# Designing a minibinder against an archease domain-containing protein

The target is an archease domain-containing protein from the Terrabacteria group.

Target sequence: MRSFEVINHTADVGILAHGSTLPELFETMAEGLFSFIVDAGSVESRVRLERRVEADDLEELLVAWLNSLITMLSAESFVPKTFVVDEVSENRLRATVHGEPVDPVRHRFRLDVKAATYHMLEISESGGGWSARVIFDV

Starting binder: MTKEEALEELKKRFPGNKEAMAILDQLANLSRINQVLVKQMSKIAKKEDEESQELFDRYVEFLRNQ

Computed backbone of the complex, before any changes:
Amino acid sequence: MRSFEVINHTADVGILAHGSTLPELFETMAEGLFSFIVDAGSVESRVRLERRVEADDLEELLVAWLNSLITMLSAESFVPKTFVVDEVSENRLRATVHGEPVDPVRHRFRLDVKAATYHMLEISESGGGWSARVIFDV
Amino acid sequence: MTKEEALEELKKRFPGNKEAMAILDQLANLSRINQVLVKQMSKIAKKEDEESQELFDRYVEFLRNQ
């Protein structure tokens, strides 16, 4: 017997983030993302991990950055709390991510975010700094 | 068997296991299933025995259908 069923359900979460600098924008977007995923007060910064991300342009870099953080949680069971972008250009990012391994007793989880998407993706620079809009698949 | 009956039976299979209780409580109170918690609980249930894993898999099905 073979069967399948189409489940039509769309629930997206979006973040509009601002930063005075490009590193701050990437940091702030990551903070916003994880504010949906887990109660930050339940997570301690016990461990630091380096992340390196490369992409073909800045928009792809932002999506790759956020998806790498989602994968740290989903695949590596590490809960990010603090994000320090050490280097960022149009095609490359190096960051230090502080957090700790998942602890189901202490950590209070919220929304499960599957991926950052390209839907309505926008990143721009103006006289007030940097802004970005990212829609996440939940 | 109902979702609530499955949950209560799961809790009985892990007496004194603080991690299992914390995971099950969170899963029961969240409006959407959380895959991080499911992964962690699946590891605990699989380590216990096949019946625990099957019961947890059934509970997850209840959560997905709500």
């Amino acid at each position: 017997m073979r069967s399948f069923e189409v489940i039509n359900h769309t629930a997206d979460v979006g973040i509009l983030a601002h930063g005075s600098t490009l590193p701050e924008l990437f940091e702030t977007m990551a903070e916003g993302l994880f504010s949906f995923i887990v109660d930050a007060g339940s997570v301690e910064s016990r461990v630091r991990l380096e992340r390196r991300v490369e992409a073909d342009d800045l928009e792809e870099l932002l999506v790759a950055w956020l998806n790498s953080l989602i994968t740290m949680l989903s695949a590596e069971s590490f809960v990010p709390k603090t994000f320090v972008v050490d280097e960022v250009s149009e095609n490359r990012l190096r960051a230090t991510v502080h957090g700790e391994p998942v602890d189901p007793v202490r950590h209070r989880f919220r929304l499960d975010v599957k991926a950052a998407t390209y839907h309505m993706l926008e990143i721009s620079e103006s006289g007030g700094g940097w802004s970005a809009r990212v829609i996440f698949d939940v | 068997m109902t979702k609530e009956e499955a949950l209560e039976e799961l809790k009985k299979r892990f007496p004194g296991n603080k991690e299992a209780m914390a995971i099950l409580d969170q899963l029961a109170n969240l409006s959407r299933i959380n895959q991080v918690l499911v992964k962690q609980m699946s590891k605990i249930a699989k380590k216990e025995d096949e019946e625990s894993q099957e019961l947890f898999d059934r509970y997850v099905e209840f959560l997905r259908n709500q």

Every structure and binding outcome here is a computed prediction, with no experimental measurement behind it.

## Mutant 1: I23V and I33H

Binder I23, in helix 2, packs against target P104, while the loop residue I33 grazes target D112. Are I23V and I33H together predicted to weaken binding?

Result: Yes, they are, and the starting design stays. No reliable bound structure emerges. Valine may be too short to cover P104, but the effects of the two substitutions cannot be separated.

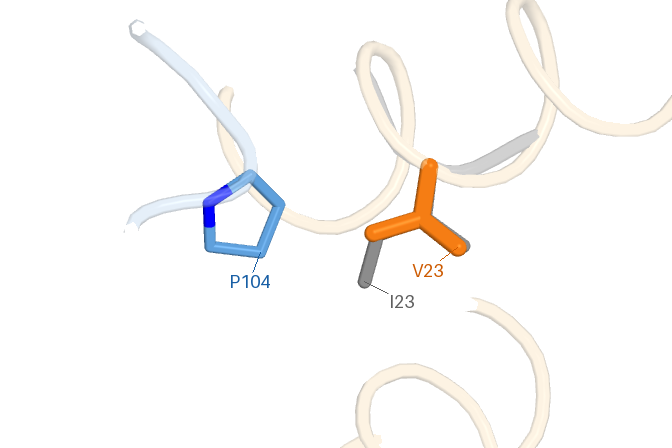
I23V near target P104, with the old side chain in gray, the new one in orange and target residues in blue. These views use one predicted model apiece and draw its polar contacts as dashes; only those that persist from model to model count as bonds in the text.

## Mutant 2: Q35E

Binder Q35, in helix 3, rests against target D112 and hydrogen-bonds to it through its own backbone. Would swapping the starting design for Q35E improve predicted binding?

Result: Yes, and Q35E is carried forward. Glutamate keeps the backbone hydrogen bond but loses the packing. These contacts do not explain the gain, especially with a negative charge now near an aspartate.

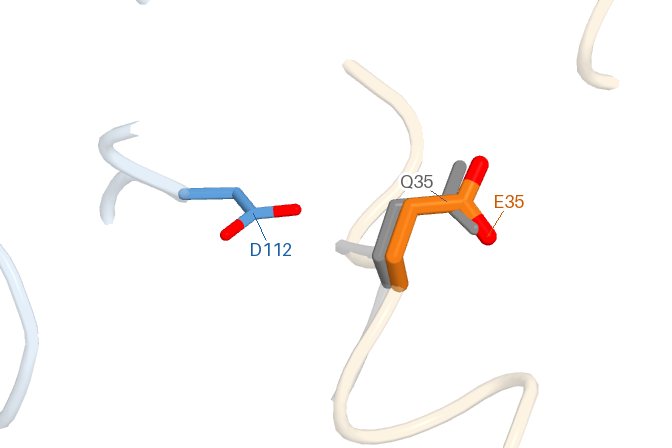
Q35E beside target D112.

## Mutant 3: E19K and L37F

Binder E19, in helix 2, lies against target P104, and L37, in helix 3, against target F109. How should E19K with L37F rank against the best design so far?

Result: Far below it in predicted binding, so both are dropped. The model cannot place this binder with confidence. The larger ring may crowd F109, although the charge reversal at position 19 could also contribute.

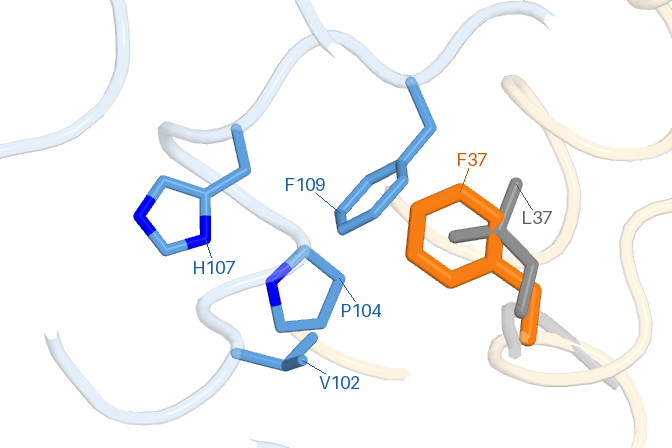
L37F with target V102, P104, H107 and F109.

## Mutant 4: A22I, I23W and Q26Y

In binder helix 2, A22 touches target V105, I23 touches target P104, and Q26 hydrogen-bonds to the backbone of target P104, H107 and F109. Are A22I, I23W and Q26Y together expected to raise affinity?

Result: No, predicted affinity falls sharply, and the mutant is discarded. No dependable complex is modelled. All three side chains grow, and tyrosine lacks glutamine's amide, so crowding and lost hydrogen bonds are both plausible causes.

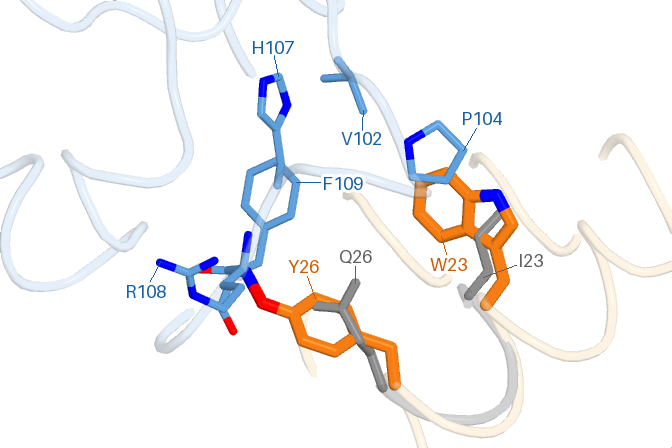
Q26Y and I23W with target V102, P104, H107, R108 and F109.

## Mutant 5: V60L

Binder V60 sits in helix 4 and has no lasting contact with the target. Is V60L worth making?

Result: Not for binding, where little change is expected, so valine stays. Leucine makes no steady contact either, which probably explains why its extra carbon matters so little.

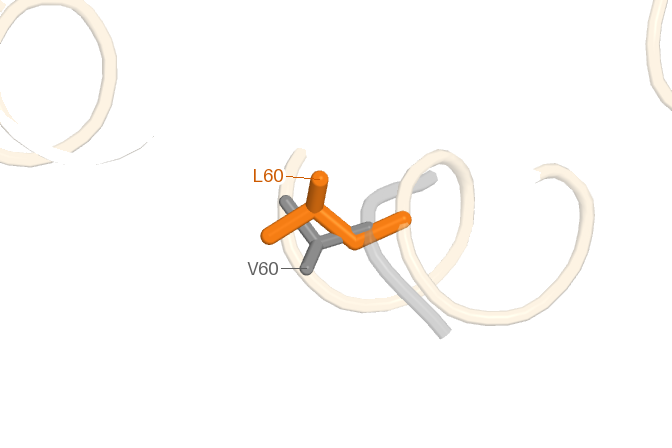
V60L, with no target residue close enough to show.

## Mutant 6: E35S and K47E

Binder E35 hydrogen-bonds through its backbone to target D112, while K47, further along helix 3, has no steady target contact. Do E35S and K47E weaken predicted binding?

Result: No, they strengthen it, and both are kept. S35 retains the backbone bond and adds a side-chain hydrogen bond to D112, while E47 stays out of contact. A small, neutral hydroxyl is a natural partner for a carboxylate and may explain the gain, though a contribution from K47E cannot be excluded.

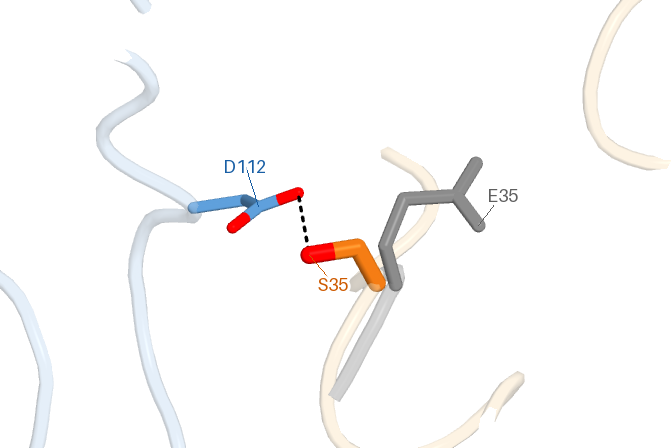
E35S beside target D112.

## Mutant 7: Q26R and L37M

Binder Q26 hydrogen-bonds to the backbone of target P104, H107 and F109 and also leans on R108. Binder L37 packs against F109. Would adopting Q26R and L37M improve on the best design so far?

Result: No, a large setback is predicted, and neither is adopted. The binding arrangement becomes uncertain. Glutamine's amide both donates and accepts hydrogen bonds, whereas arginine only donates and brings positive charge toward target R108. Methionine may also fit F109 less well.

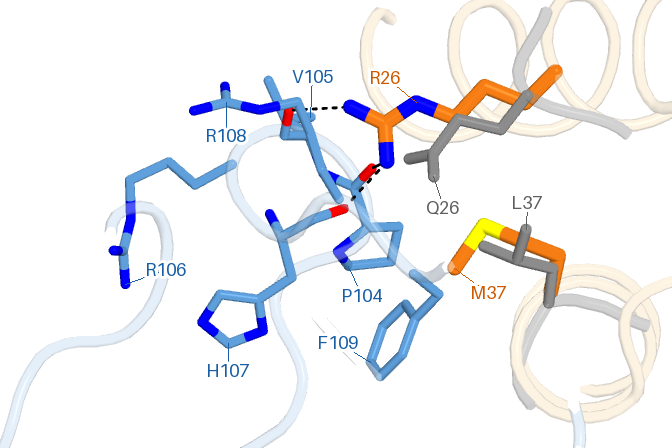
Q26R and L37M along the target stretch from P104 to F109.

## Mutant 8: L37I

Binder L37 packs against the ring of target F109. Where should L37I, which swaps leucine for its isomer, rank against the best design so far?

Result: Far below it in predicted binding, so leucine stays. I37 still meets F109. Elsewhere, binder R32 gains packing on target L111, and binder K39 loses its hydrogen bond to the backbone of target A75. Isoleucine branches closer to the backbone and may shift how helix 3 sits, suggesting that shape matters here as well as hydrophobicity.

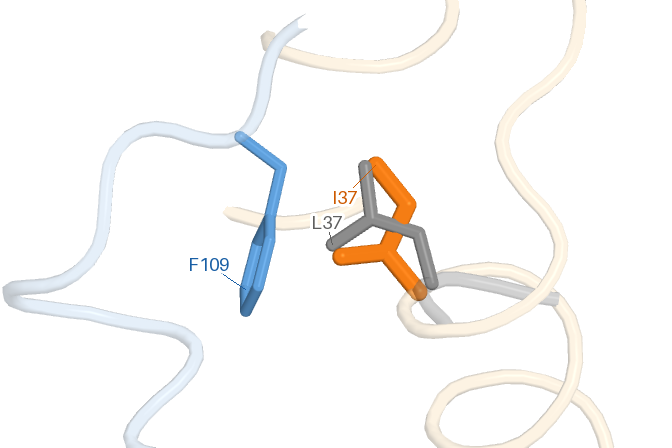
L37I against target F109.

## Mutant 9: K18E, L37D and Q40L

Binder K18, in helix 2, brushes target V105. In helix 3, L37 contacts target F109, and Q40 hydrogen-bonds to target S77 while packing against V102 and P104. Is the combination of K18E, L37D and Q40L a predicted gain in affinity?

Result: No, modelled affinity drops steeply, and all three are rejected. No trustworthy pose is found. Burying aspartate against a phenylalanine is probably costly, and leucine cannot hydrogen-bond to S77, but no substitution can be blamed alone.

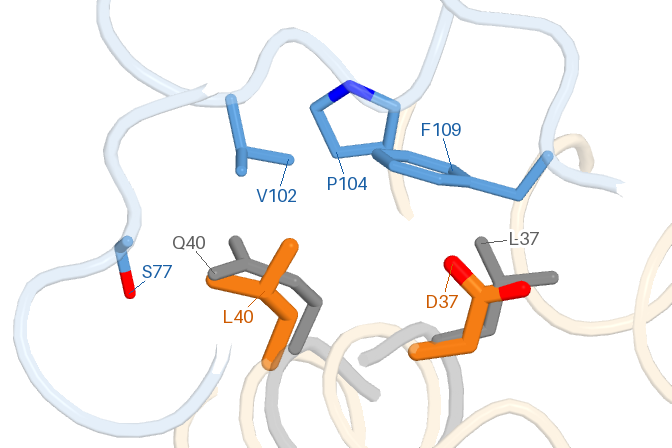
Q40L and L37D with target S77, V102, P104 and F109.

## Mutant 10: Q40D

Binder Q40 reaches target S77 with a hydrogen bond and lies across target V102 and P104. Is Q40D worth trying?

Result: Probably not. Binding is predicted to fall, so glutamine stays. D40 loses the S77 bond and only skims V102 and P104, and binder K39 again loses its bond to target A75. Aspartate is likely too short, and its charge poorly suited to these nonpolar neighbors.

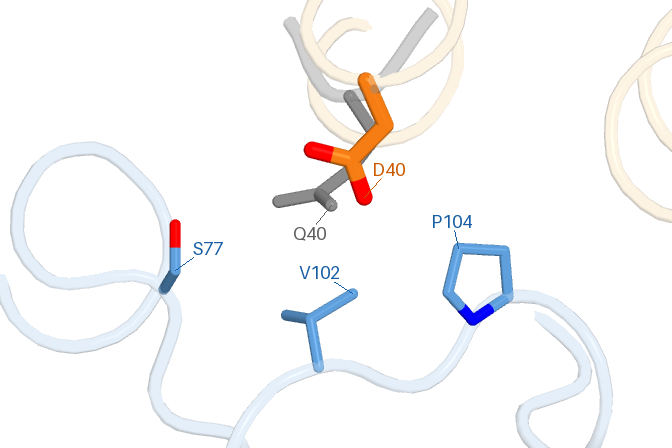
Q40D with target S77, V102 and P104.

## Mutant 11: L30K, N34I and L37I

Binder L30, in helix 2, lightly touches target F109 and R110. The loop residue N34 hydrogen-bonds to the backbone of R110, and L37 packs against F109. Are L30K, N34I and L37I expected to weaken binding?

Result: Yes, they are, and none is kept. K30 remains in faint contact, I34 trades the hydrogen bond for packing on target F109 and L111, and I37 still meets F109. As with L37I alone, binder R32 gains contact with L111 and K39 loses its A75 bond. The setback is smaller this time, perhaps because the packing by I34 partly compensates.

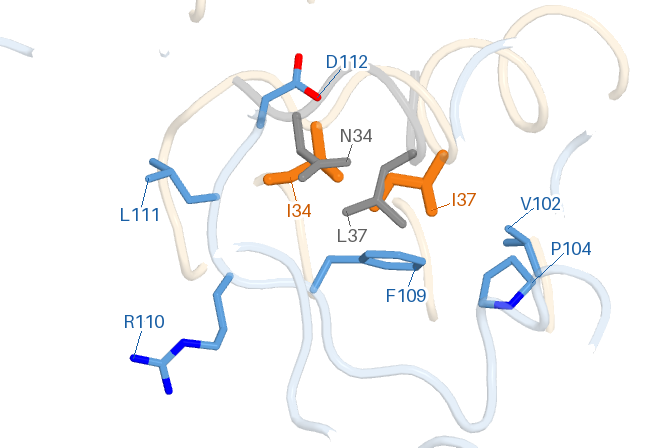
N34I and L37I with target V102, P104 and F109 through D112.

## Mutant 12: Q26V and I33L

Binder Q26 bonds to the backbone of target P104, H107 and F109 and rests on R108, while I33 only grazes target D112. Would switching to Q26V with I33L improve predicted binding?

Result: No, it is a major setback, and the pair is discarded. The complex cannot be modelled reliably. Valine's side chain makes no hydrogen bonds, so losing the amide is the likelier cause, though Q26V is not tested alone.

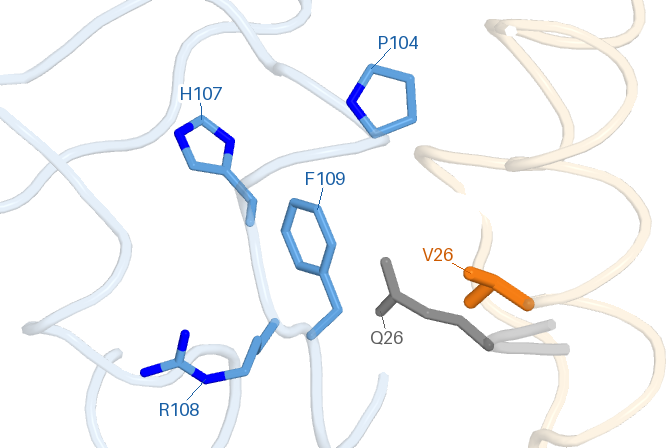
Q26V with target P104, H107, R108 and F109.

## Mutant 13: I23M, R32H and N34R

Binder I23 packs against target P104. In the binder's loop, R32 skims target T10, A11, L111 and V138, and N34 bonds to the backbone of target R110. How should I23M, R32H and N34R together rank against the best design so far?

Result: Far below it in predicted binding, so the mutant is dropped. Its placement on the target is unresolved. A long, positive arginine may be a poor replacement for asparagine near R110, and methionine may disturb the fit at P104.

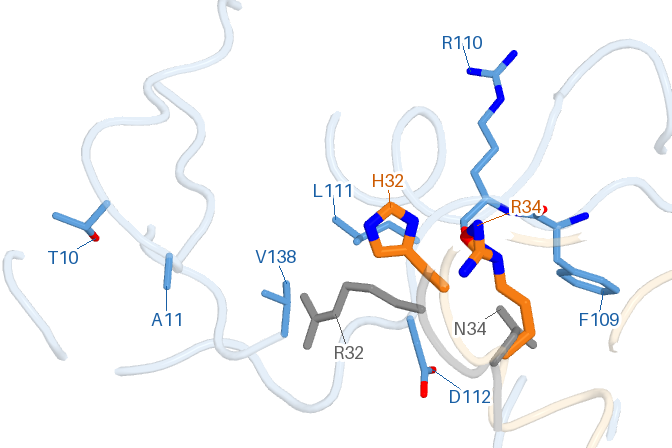
N34R and R32H with target T10, A11, F109 through D112, and V138.

## Mutant 14: E19T

In the best design so far, binder E19 rests against target V105. Is E19T predicted to increase affinity?

Result: Yes, predicted affinity improves, and E19T is carried forward. T19 packs against target P104 instead. A small, uncharged side chain with a methyl group probably suits this nonpolar patch better. Binder K39 loses its bond to target A75 here too, so that loss alone is unlikely to explain the earlier setbacks.

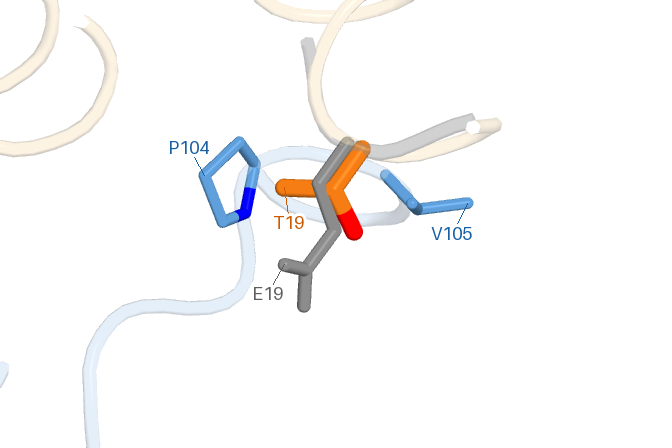
E19T with target P104 and V105.

## Mutant 15: P15E, N17H and S31G

Binder P15, N17 and S31 all lie in loops, without steady target contacts. Are P15E, N17H and S31G worth making together?

Result: Probably, yes. A gain in binding is predicted, and all three are kept. None of the new residues makes a lasting contact, so the interface offers no direct explanation. Altered loop geometry is one possibility, but no single substitution can be credited.

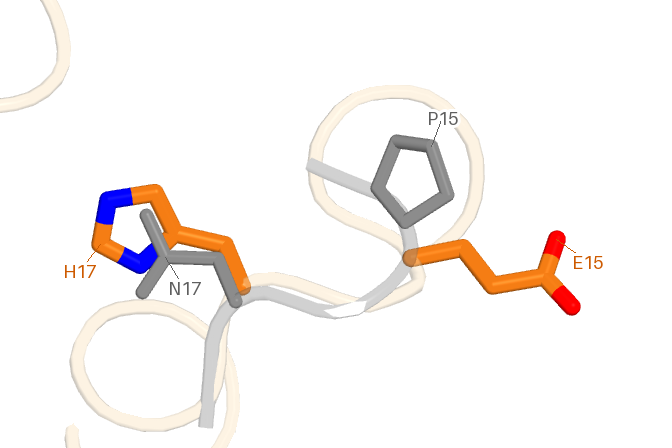
P15E and N17H, with no target residue close enough to show.

## Mutant 16: R58K

Binder R58, in helix 4, makes no consistent contact with the target. Does R58K weaken predicted binding?

Result: No, binding looks about the same in the model, and arginine stays. Lysine preserves the positive charge and also makes no steady contact, so the interface probably feels little difference.

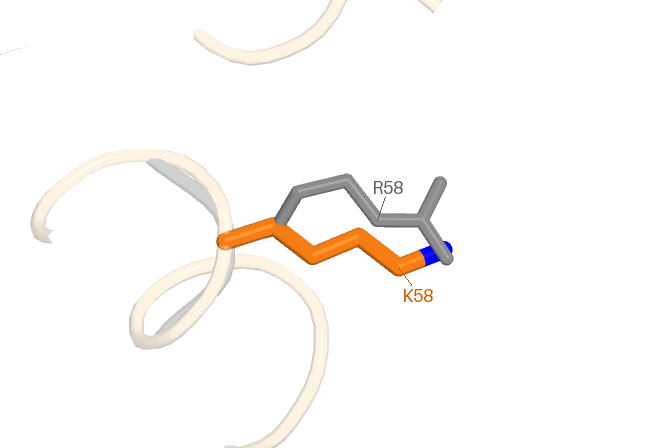
R58K, with no target residue near enough to draw.

## Mutant 17: I33Y

The binder's loop residue I33 makes only glancing contact with target D112. Would I33Y improve on the best design so far?

Result: No, it is predicted to be a lateral change, and isoleucine stays. Tyrosine touches D112 just as lightly. This position appears tolerant, which hints that the setbacks involving I33H and I33L owe more to their accompanying substitutions.

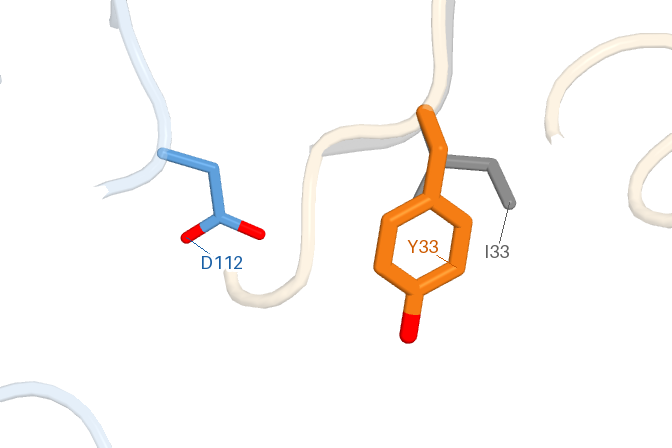
I33Y beside target D112.

## What this target wants from a binder

The best design overall is mutant 15, which carries P15E, N17H, E19T, S31G, Q35S and K47E relative to the start. It is predicted to bind far better than the starting design, with a confidently modelled interface.

Final binder: MTKEEALEELKKRFEGHKTAMAILDQLANLGRINSVLVKQMSKIAKEEDEESQELFDRYVEFLRNQ

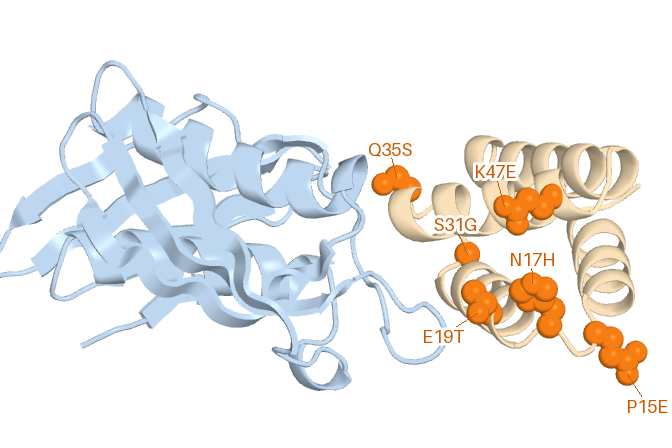
The final complex, with the target in pale blue, the binder in pale orange and side chains that differ from the start as orange spheres.

The predictions favor a binder that grips the target's loop residues between V102 and D112, combining close nonpolar packing with hydrogen bonds. In binder helix 2, they favor a small, uncharged T19 and a nonpolar I23 on target P104, with A22 on V105 and L30 on R110. The amide of Q26 bonds to the backbone of target P104, H107 and F109. Every mutant replacing I23 or Q26 fares worse, although each also carries other substitutions.

In binder helix 3, the predictions favor a small hydroxyl at S35 for target D112, and leucine at position 37 for F109. V36, which is never varied, covers target L73, V102 and F109, while K39 bonds to the backbone of target S74. Q40 has the length to pack against V102 and P104, even though its bond to S77 is absent from the final model.

The clearest things to avoid are isoleucine at binder position 37 and aspartate at 40, each of which lowers predicted binding on its own. Mutants that replace N34 or enlarge several helix 2 side chains at once are also disfavored. The substitutions tried singly at positions 33, 58 and 60 make little predicted difference.